# A nanobody against a HicB-like antitoxin

The target was the HicB-like antitoxin of toxin-antitoxin system domain-containing protein from Dehalococcoides mccartyi.

Target sequence: METISKNLDYYMGLPYTVVIEPDEDNDGGTYYVARALELTGCIGDGDTPEEALESLAIHKRMWIESQLADGASIPEPQQKFNDYTKLIA

Starting nanobody, numbered sequentially along the chain: QVQLVESGGGLVRPGGSLRLSCAASGSSISLYPVGWYRQAPGKQRELVARIGLFGNTKYADSVKGRFTISRDNAKNAVYLQMNSLKPEDTAVYYCNAKDLYGGFPSYWGQGTQVTVSS

A model of the two together, with the target as the first chain:
Amino acid sequence: METISKNLDYYMGLPYTVVIEPDEDNDGGTYYVARALELTGCIGDGDTPEEALESLAIHKRMWIESQLADGASIPEPQQKFNDYTKLIA
Amino acid sequence: QVQLVESGGGLVRPGGSLRLSCAASGSSISLYPVGWYRQAPGKQRELVARIGLFGNTKYADSVKGRFTISRDNAKNAVYLQMNSLKPEDTAVYYCNAKDLYGGFPSYWGQGTQVTVSS
């Protein structure tokens, strides 16, 4: 019995953690880098946050395709929980 | 680290054209956003054009419609096509690659002189 494998569409739909960082240009302007934290080295860039996010989406697709082609595991975003039960116990 | 060498500068009459090249070695230029900057004597260095990792471009207002930045990853190079040149474009032109993985260091070429004069 074959199981349905996790494919590109599966990973592209996951809620990866995205951070956008401004970087100062050499002429005082601002450049932006967007990173998918769970996907090491998966970044996008642009002159606005919106452009950096668009760039990241392109890179994320390529990053995941490359890992799938190599048969490598692809990290999934971790669900953050309020760990309140540990504090009550 | 990436090393950058600019070329294609020279003397040209107003209204003429030049094509600058930024050739990369030691690393793939595809890993970097790349900018062309220029500095005239006694002036601050200014951004002329920038191209991002996946082709987004930005231009200084003073060059929009006249200059075009492009990337050729197969040749490991970035180009600046400069048309309708004016005396005000006279400067040393520098290529810059910004490393987005290692704390954002910049790598600069040594520059190429562009002179627009009658």
């Amino acid at each position: 019995m074959e199981t349905i494998s996790k494919n590109l569409d599966y990973y592209m739909g996951l809620p990866y953690t995205v951070v956008i960082e401004p970087d100062e240009d050499n002429d005082g302007g601002t450049y932006y880098v967007a990173r998918a934290l769970e996907l090491t080295g998966c970044i996008g860039d642009g002159d606005t946050p919106e452009e950096a996010l668009e760039s990241l989406a392109i890179h994320k697709r390529m990053w995941i395709e490359s890992q799938l082609a190599d048969g490598a595991s692809i990290p999934e975003p971790q669900q953050k929980f309020n760990d309140y039960t540990k504090l009550i116990a | 680290q990436v090393q950058l060498v600019e070329s294609g500068g020279g003397l040209v009459r107003p209204g003429g054209s030049l094509r600058l090249s930024c050739a990369a070695s030691g690393s793939s230029i595809s890993l970097y956003p790349v900018g062309w900057y220029r500095q005239a004597p006694g002036k601050q260095r200014e951004l002329v054009a920038r191209i991002g990792l996946f082709g987004n471009t930005k231009y200084a207002d003073s060059v929009k419609g006249r200059f075009t930045i492009s990337r050729d990853n197969a040749k490991n190079a970035v180009y600046l096509q400069m048309n309708s040149l004016k005396p005000e474009d006279t400067a040393v032109y520098y290529c810059n690659a910004k490393d987005l993985y290692g704390g954002f260091p910049s790598y600069w070429g040594q520059g190429t002189q562009v002179t627009v004069s009658s």

Every structure and outcome here was predicted by computer, and none was measured.

## CDR2 and its CDR3 partners

We began with G52N, and the predicted effect on binding was unfavorable. The binder's G52, in CDR2, only grazed target Y31 and D45. The mutant could not be placed with confidence, but glycine takes up very little room, so asparagine may have crowded this spot.

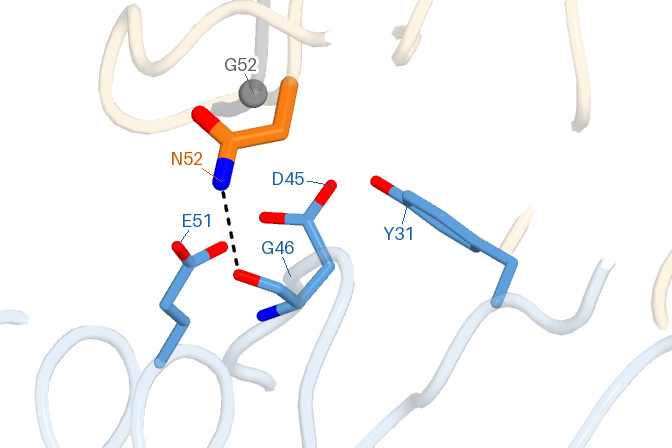
G52N near target Y31 and D45, with the old side chain gray, the new one orange and the target blue. Throughout, dashed lines are the polar contacts of just the one model drawn; only those that persist from model to model count as bonds in the text.

Think of the next mutant, F54L+F104L, as a predicted downgrade. In CDR2, F54 had rested against S55, I58 and H59 on a target helix, while F104, in CDR3, touched the target's V33. Leucine kept both sites hydrophobic but perhaps filled them less well. No reliable pose emerged, and either change could have been responsible.

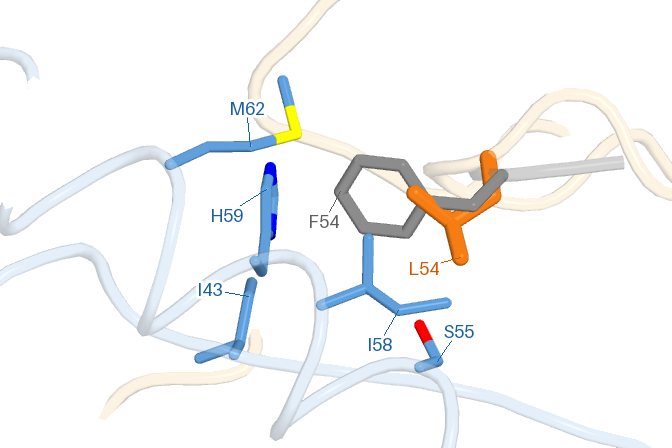
F54L beside target S55, I58 and H59.

L53E made the nanobody bind far worse in the prediction. Its CDR2 leucine had lain against target I43 and D45, with a backbone hydrogen bond to D45. The mutant's position was uncertain, but a carboxylate would probably be unwelcome between a hydrophobic side chain and another acid.

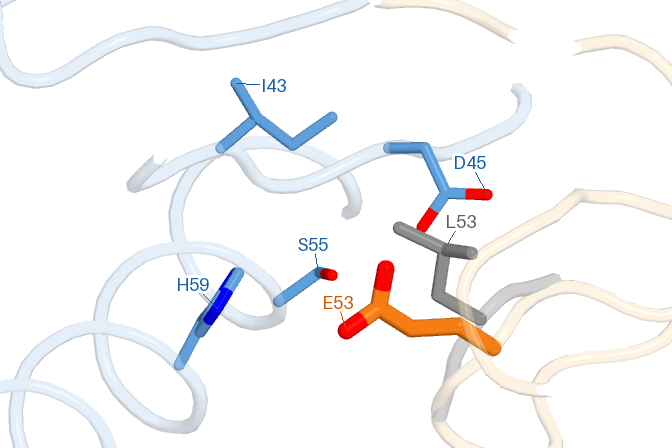
L53E laid onto the earlier design's pose, near target I43 and D45.

Compared with the current lead, still the starting design, F54N+L100K produced much looser predicted binding. L100, in CDR3, had covered V33, I43 and D45 on the target's strands and made a backbone hydrogen bond to R35. Two hydrophobic contact residues became polar at once, which plausibly explained why no convincing complex formed, though their shares could not be separated.

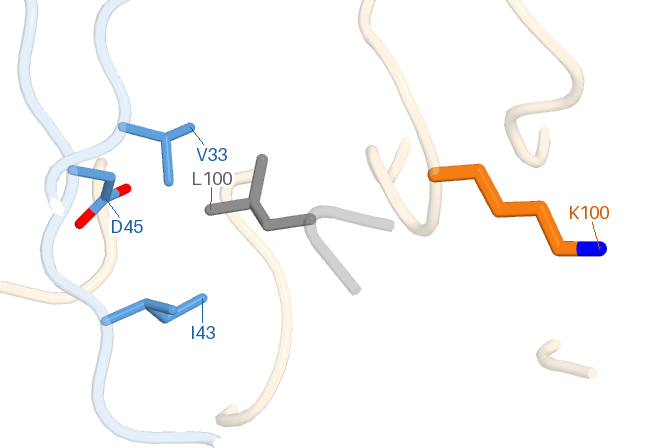
L100K laid onto the earlier design's pose, near target V33, I43 and D45.

For R50K+F104Y, the computed verdict was unfavorable. R50, in CDR2, had formed salt bridges with target D25 and D47 and leaned on Y31. Lysine kept the charge but lacked the broad guanidinium group, while tyrosine added a hydroxyl to the binder ring beside target V33. Without a dependable pose, we could not tell which mattered.

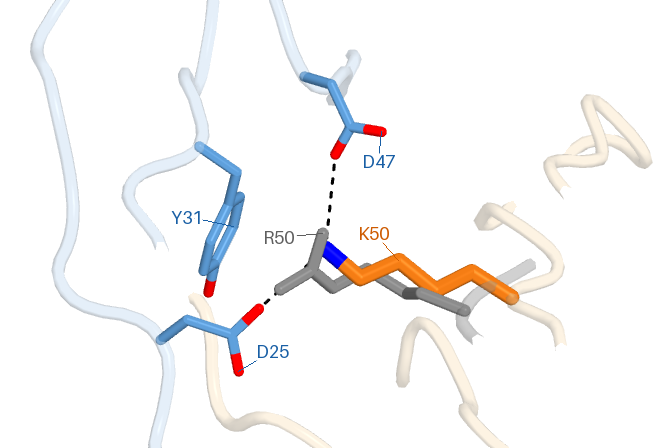
R50K among target D25, Y31 and D47.

F54W+N56D also counted as a downgrade in predicted binding. The binder's N56, in CDR2, had only brushed target D45 and E51, and aspartate would bring a negative charge toward both acids. Tryptophan may also have been too bulky against the target helix. Both ideas remained guesses, since the mutant found no secure placement.

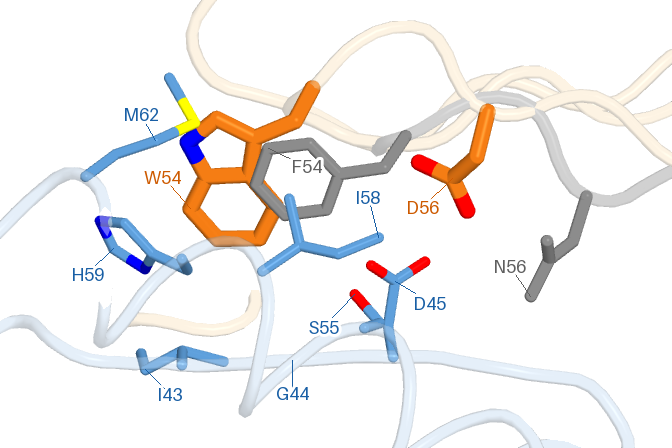
F54W+N56D with target D45, S55, I58 and H59.

F54M+N56Q made the nanobody bind better in the model. M54 kept the phenylalanine's contacts with target S55, I58 and H59. Q56, one carbon longer than asparagine, now hydrogen-bonded to both the side chain and the backbone of target D45. Elsewhere, the binder's K58 gained a salt bridge to D47, and its K98 settled against Y31.

The reach of a neutral amide was an appealing explanation, although the flexible methionine may have contributed too. This mutant became the current lead.

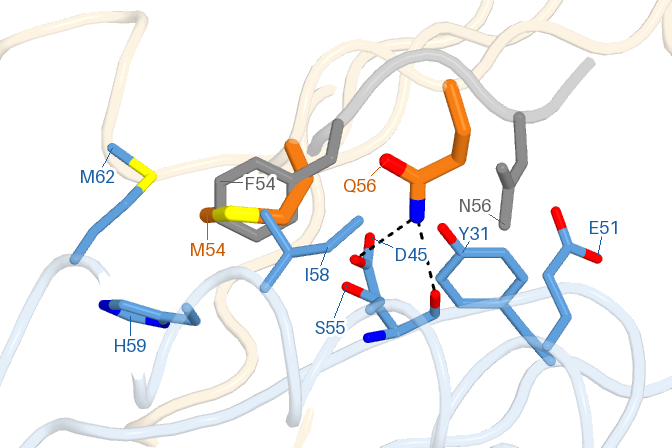
F54M+N56Q with target D45, S55, I58 and H59.

## Around the target's Y31

Against that new lead, L100H produced far looser predicted binding. No trustworthy pose replaced the leucine's contacts with target V33, I43 and D45. Because this change came alone, it showed how sensitive the position was. Like the earlier lysine, a polar imidazole probably suited this largely hydrophobic patch poorly.

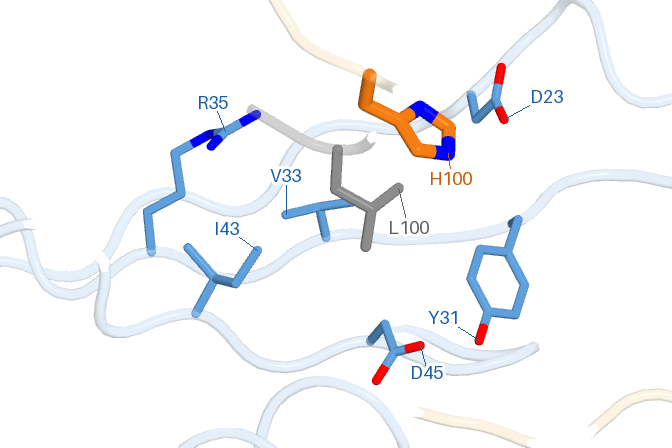
L100H laid onto the earlier design's pose, near target V33, I43 and D45.

We then came to P33A, and the prediction was favorable. In CDR1, proline had touched target Y31, and alanine still did, while the binder's L100 now reached Y31 as well. Removing the proline ring may have given the tyrosine and its neighbors room to fit more closely. P33A was carried into the current lead.

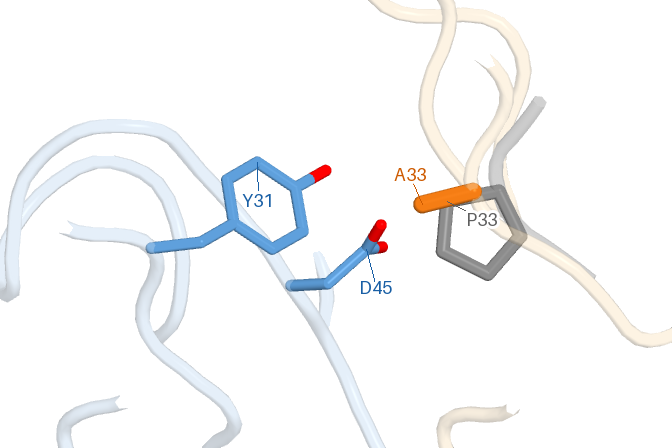
P33A next to target Y31 and D45.

## CDR2 along the strand and helix

Think of L53I+M54L as a step down in predicted binding. I53 kept the contact with target I43 and the backbone hydrogen bond to D45, and L54 touched the same helix residues that methionine had. The contacts therefore did not explain the loss. A subtle mismatch in shape was possible at either position.

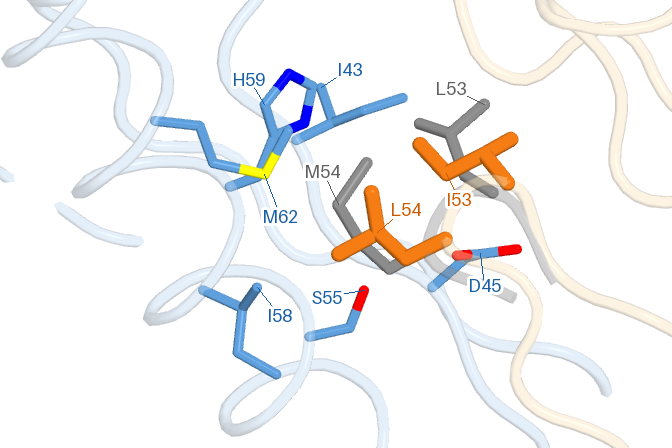
L53I+M54L with target I43, D45, S55, I58 and H59.

L53F, on its own, made the nanobody a worse predicted binder. The backbone hydrogen bond to target D45 survived, but the ring lay against H59 and gave up the leucine's contact with I43. Taken with the glutamate and isoleucine mutants, this suggested that the site depended on leucine's particular shape as well as its hydrophobicity.

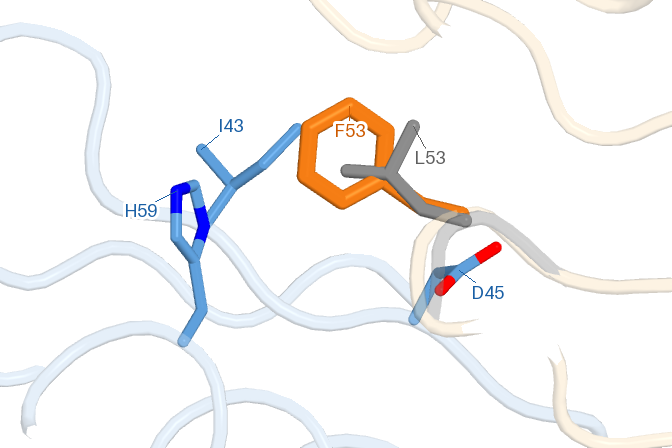
L53F among target I43, D45 and H59.

## The acidic loop residues

Compared with the current lead, K58R produced about the same predicted binding. In that lead, this CDR2 lysine simply lay against target D47, and arginine did likewise, while the binder's L53 picked up contact with D45. Exchanging one long cation for another apparently mattered little, and the change was not kept.

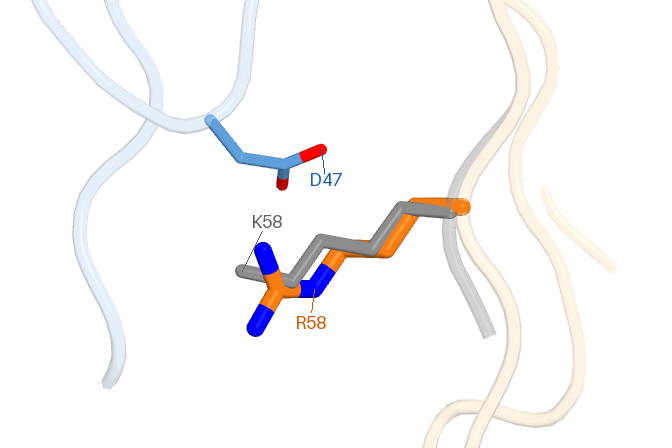
K58R beside target D47.

For K58H, the computed call was neutral too. Histidine also rested on target D47, and the binder's L53 again touched D45. Since histidine is mostly uncharged at neutral pH, a positive charge seemed dispensable here. The current lead stayed as it was.

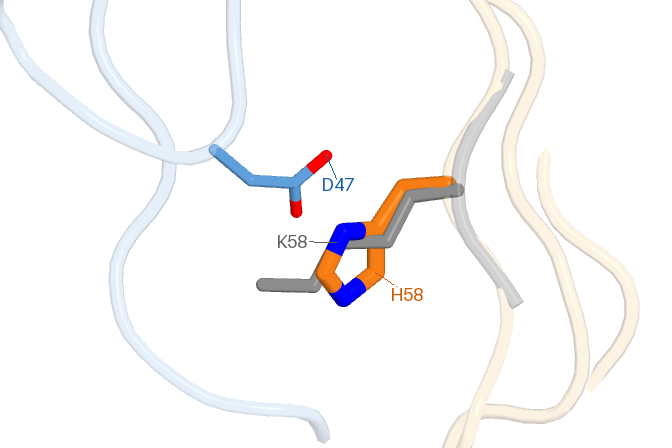
K58H beside target D47.

R50N amounted to a large predicted downgrade. Asparagine hydrogen-bonded to target Y31, but the arginine's salt bridges to D25 and D47 disappeared, as did a hydrogen bond from the binder's framework Y37 to D25. A short, neutral side chain apparently could not replace one that spanned two acids. The earlier lysine mutant hinted that charge alone might not suffice either, though it had carried a second change.

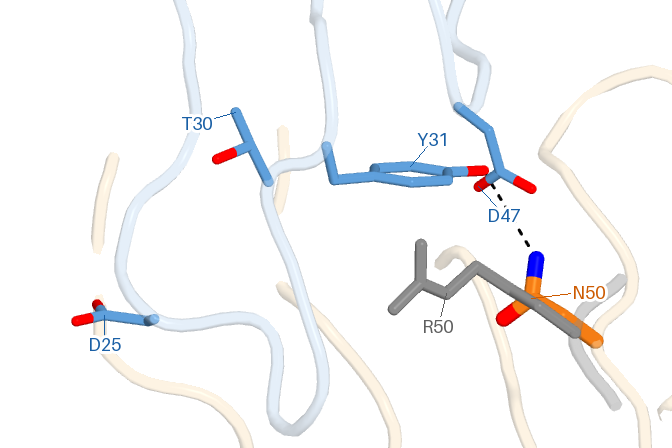
R50N among target D25, Y31 and D47.

K58N+P105D made the nanobody bind better, according to the prediction. N58 stayed against target D47 and added hydrogen bonds to both D47 and E51. Position 105, in CDR3, had no persistent target contact as either proline or aspartate, yet the neighboring F104 gained contact with target P22. The binder's L53 also touched D45.

The amide's hydrogen bonds may have helped, and so may a CDR3 freed of its proline, but neither change was tried alone. Both went into the current lead.

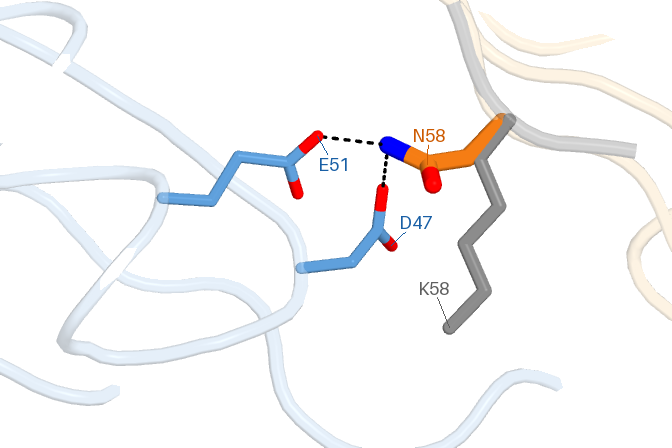
K58N with target D47 and E51.

## The CDR3 aromatics

Set against this lead, Y101S+F104D produced much looser predicted binding. The binder's Y101 had lain on target G41 and I43 and hydrogen-bonded to the G41 backbone. Its F104 by now covered target E21, P22, D23 and V33. The mutant had no credible pose, plausibly because it lost two broad rings and brought an acid toward E21 and D23.

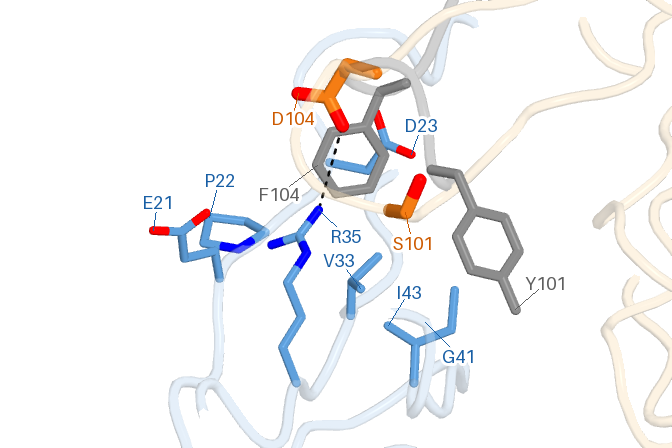
Y101S+F104D with target E21, P22, D23, V33, G41 and I43.

For N58Q+F104N, the predicted effect was strongly unfavorable. The longer glutamine may have disturbed the hydrogen bonds to target D47 and E51, while asparagine offered little hydrophobic surface to P22 and V33. Binder position 58 had already tolerated several side chains, which made the lost ring the likelier cause. That remained an inference, with two changes and no firm pose.

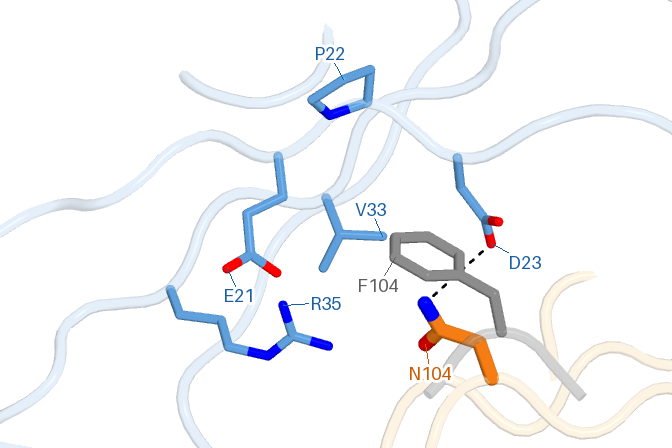
F104N near target E21, P22, D23 and V33.

Think of Y101D+F104Y as a large downgrade in predicted binding. D101 formed a salt bridge with target R35, and Y104 hydrogen-bonded to E21 and R35 while staying on V33. However, the binder lost position 101's contacts with G41 and I43, and position 104's with P22 and D23. The new polar bonds apparently did not repay the lost packing, perhaps because they had to compete with water.

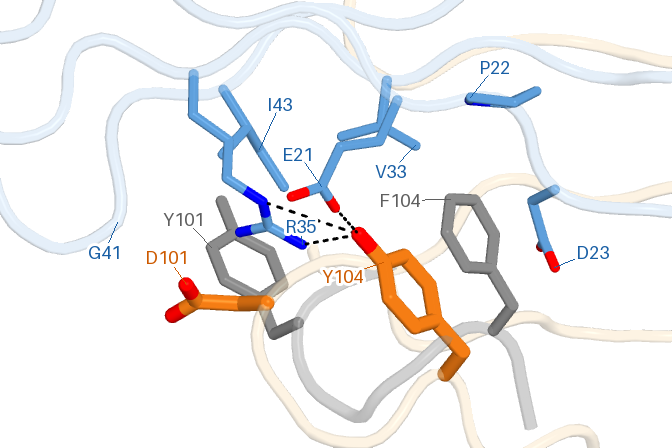
Y101D+F104Y with target E21, V33, R35, G41 and I43.

## The interface as a whole

The best design carried P33A+F54M+N56Q+K58N+P105D. It was predicted to bind far better than the starting nanobody, with moderate confidence in the modelled interface.

Final sequence: QVQLVESGGGLVRPGGSLRLSCAASGSSISLYAVGWYRQAPGKQRELVARIGLMGQTNYADSVKGRFTISRDNAKNAVYLQMNSLKPEDTAVYYCNAKDLYGGFDSYWGQGTQVTVSS

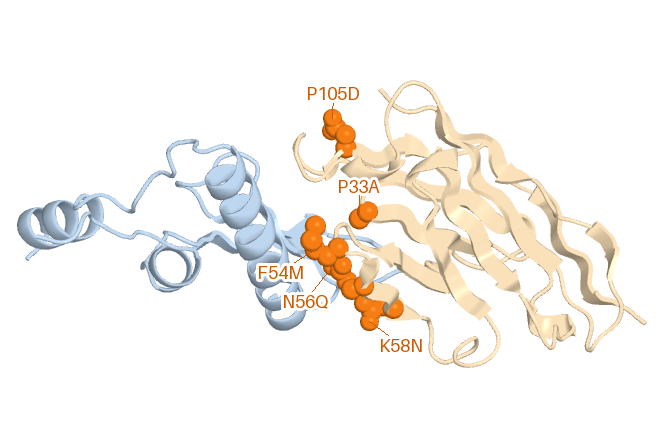
The final complex, with the target pale blue, the binder pale orange and the side chains that differ from the start as orange spheres.

The predictions favored a hydrophobic center on the target's strands, with binder L53 against I43 and D45, and binder L100 across Y31, V33 and D45. Both also made backbone hydrogen bonds. A small alanine at binder position 33 suited target Y31. Around that center, the favored design placed M54 on the target helix, Y101 over G41 and I43, and F104 over P22 and V33, although those three positions were only ever varied alongside other changes.

At the target's acidic residues, the predictions favored keeping binder R50, which paired with D47 in the final model, while the unvaried K98 paired with D23. Neutral amides served the remaining acids, with binder Q56 bonding to D45 and N58 to D47 and E51, though each arrived with a partner change.

The predictions argued against replacing the binder's G52 with a larger residue such as asparagine, shortening R50, putting an acid or a bulky ring at 53, or making 100 polar. They also disfavored giving up the CDR3 rings for small polar side chains, even when a new salt bridge appeared in exchange.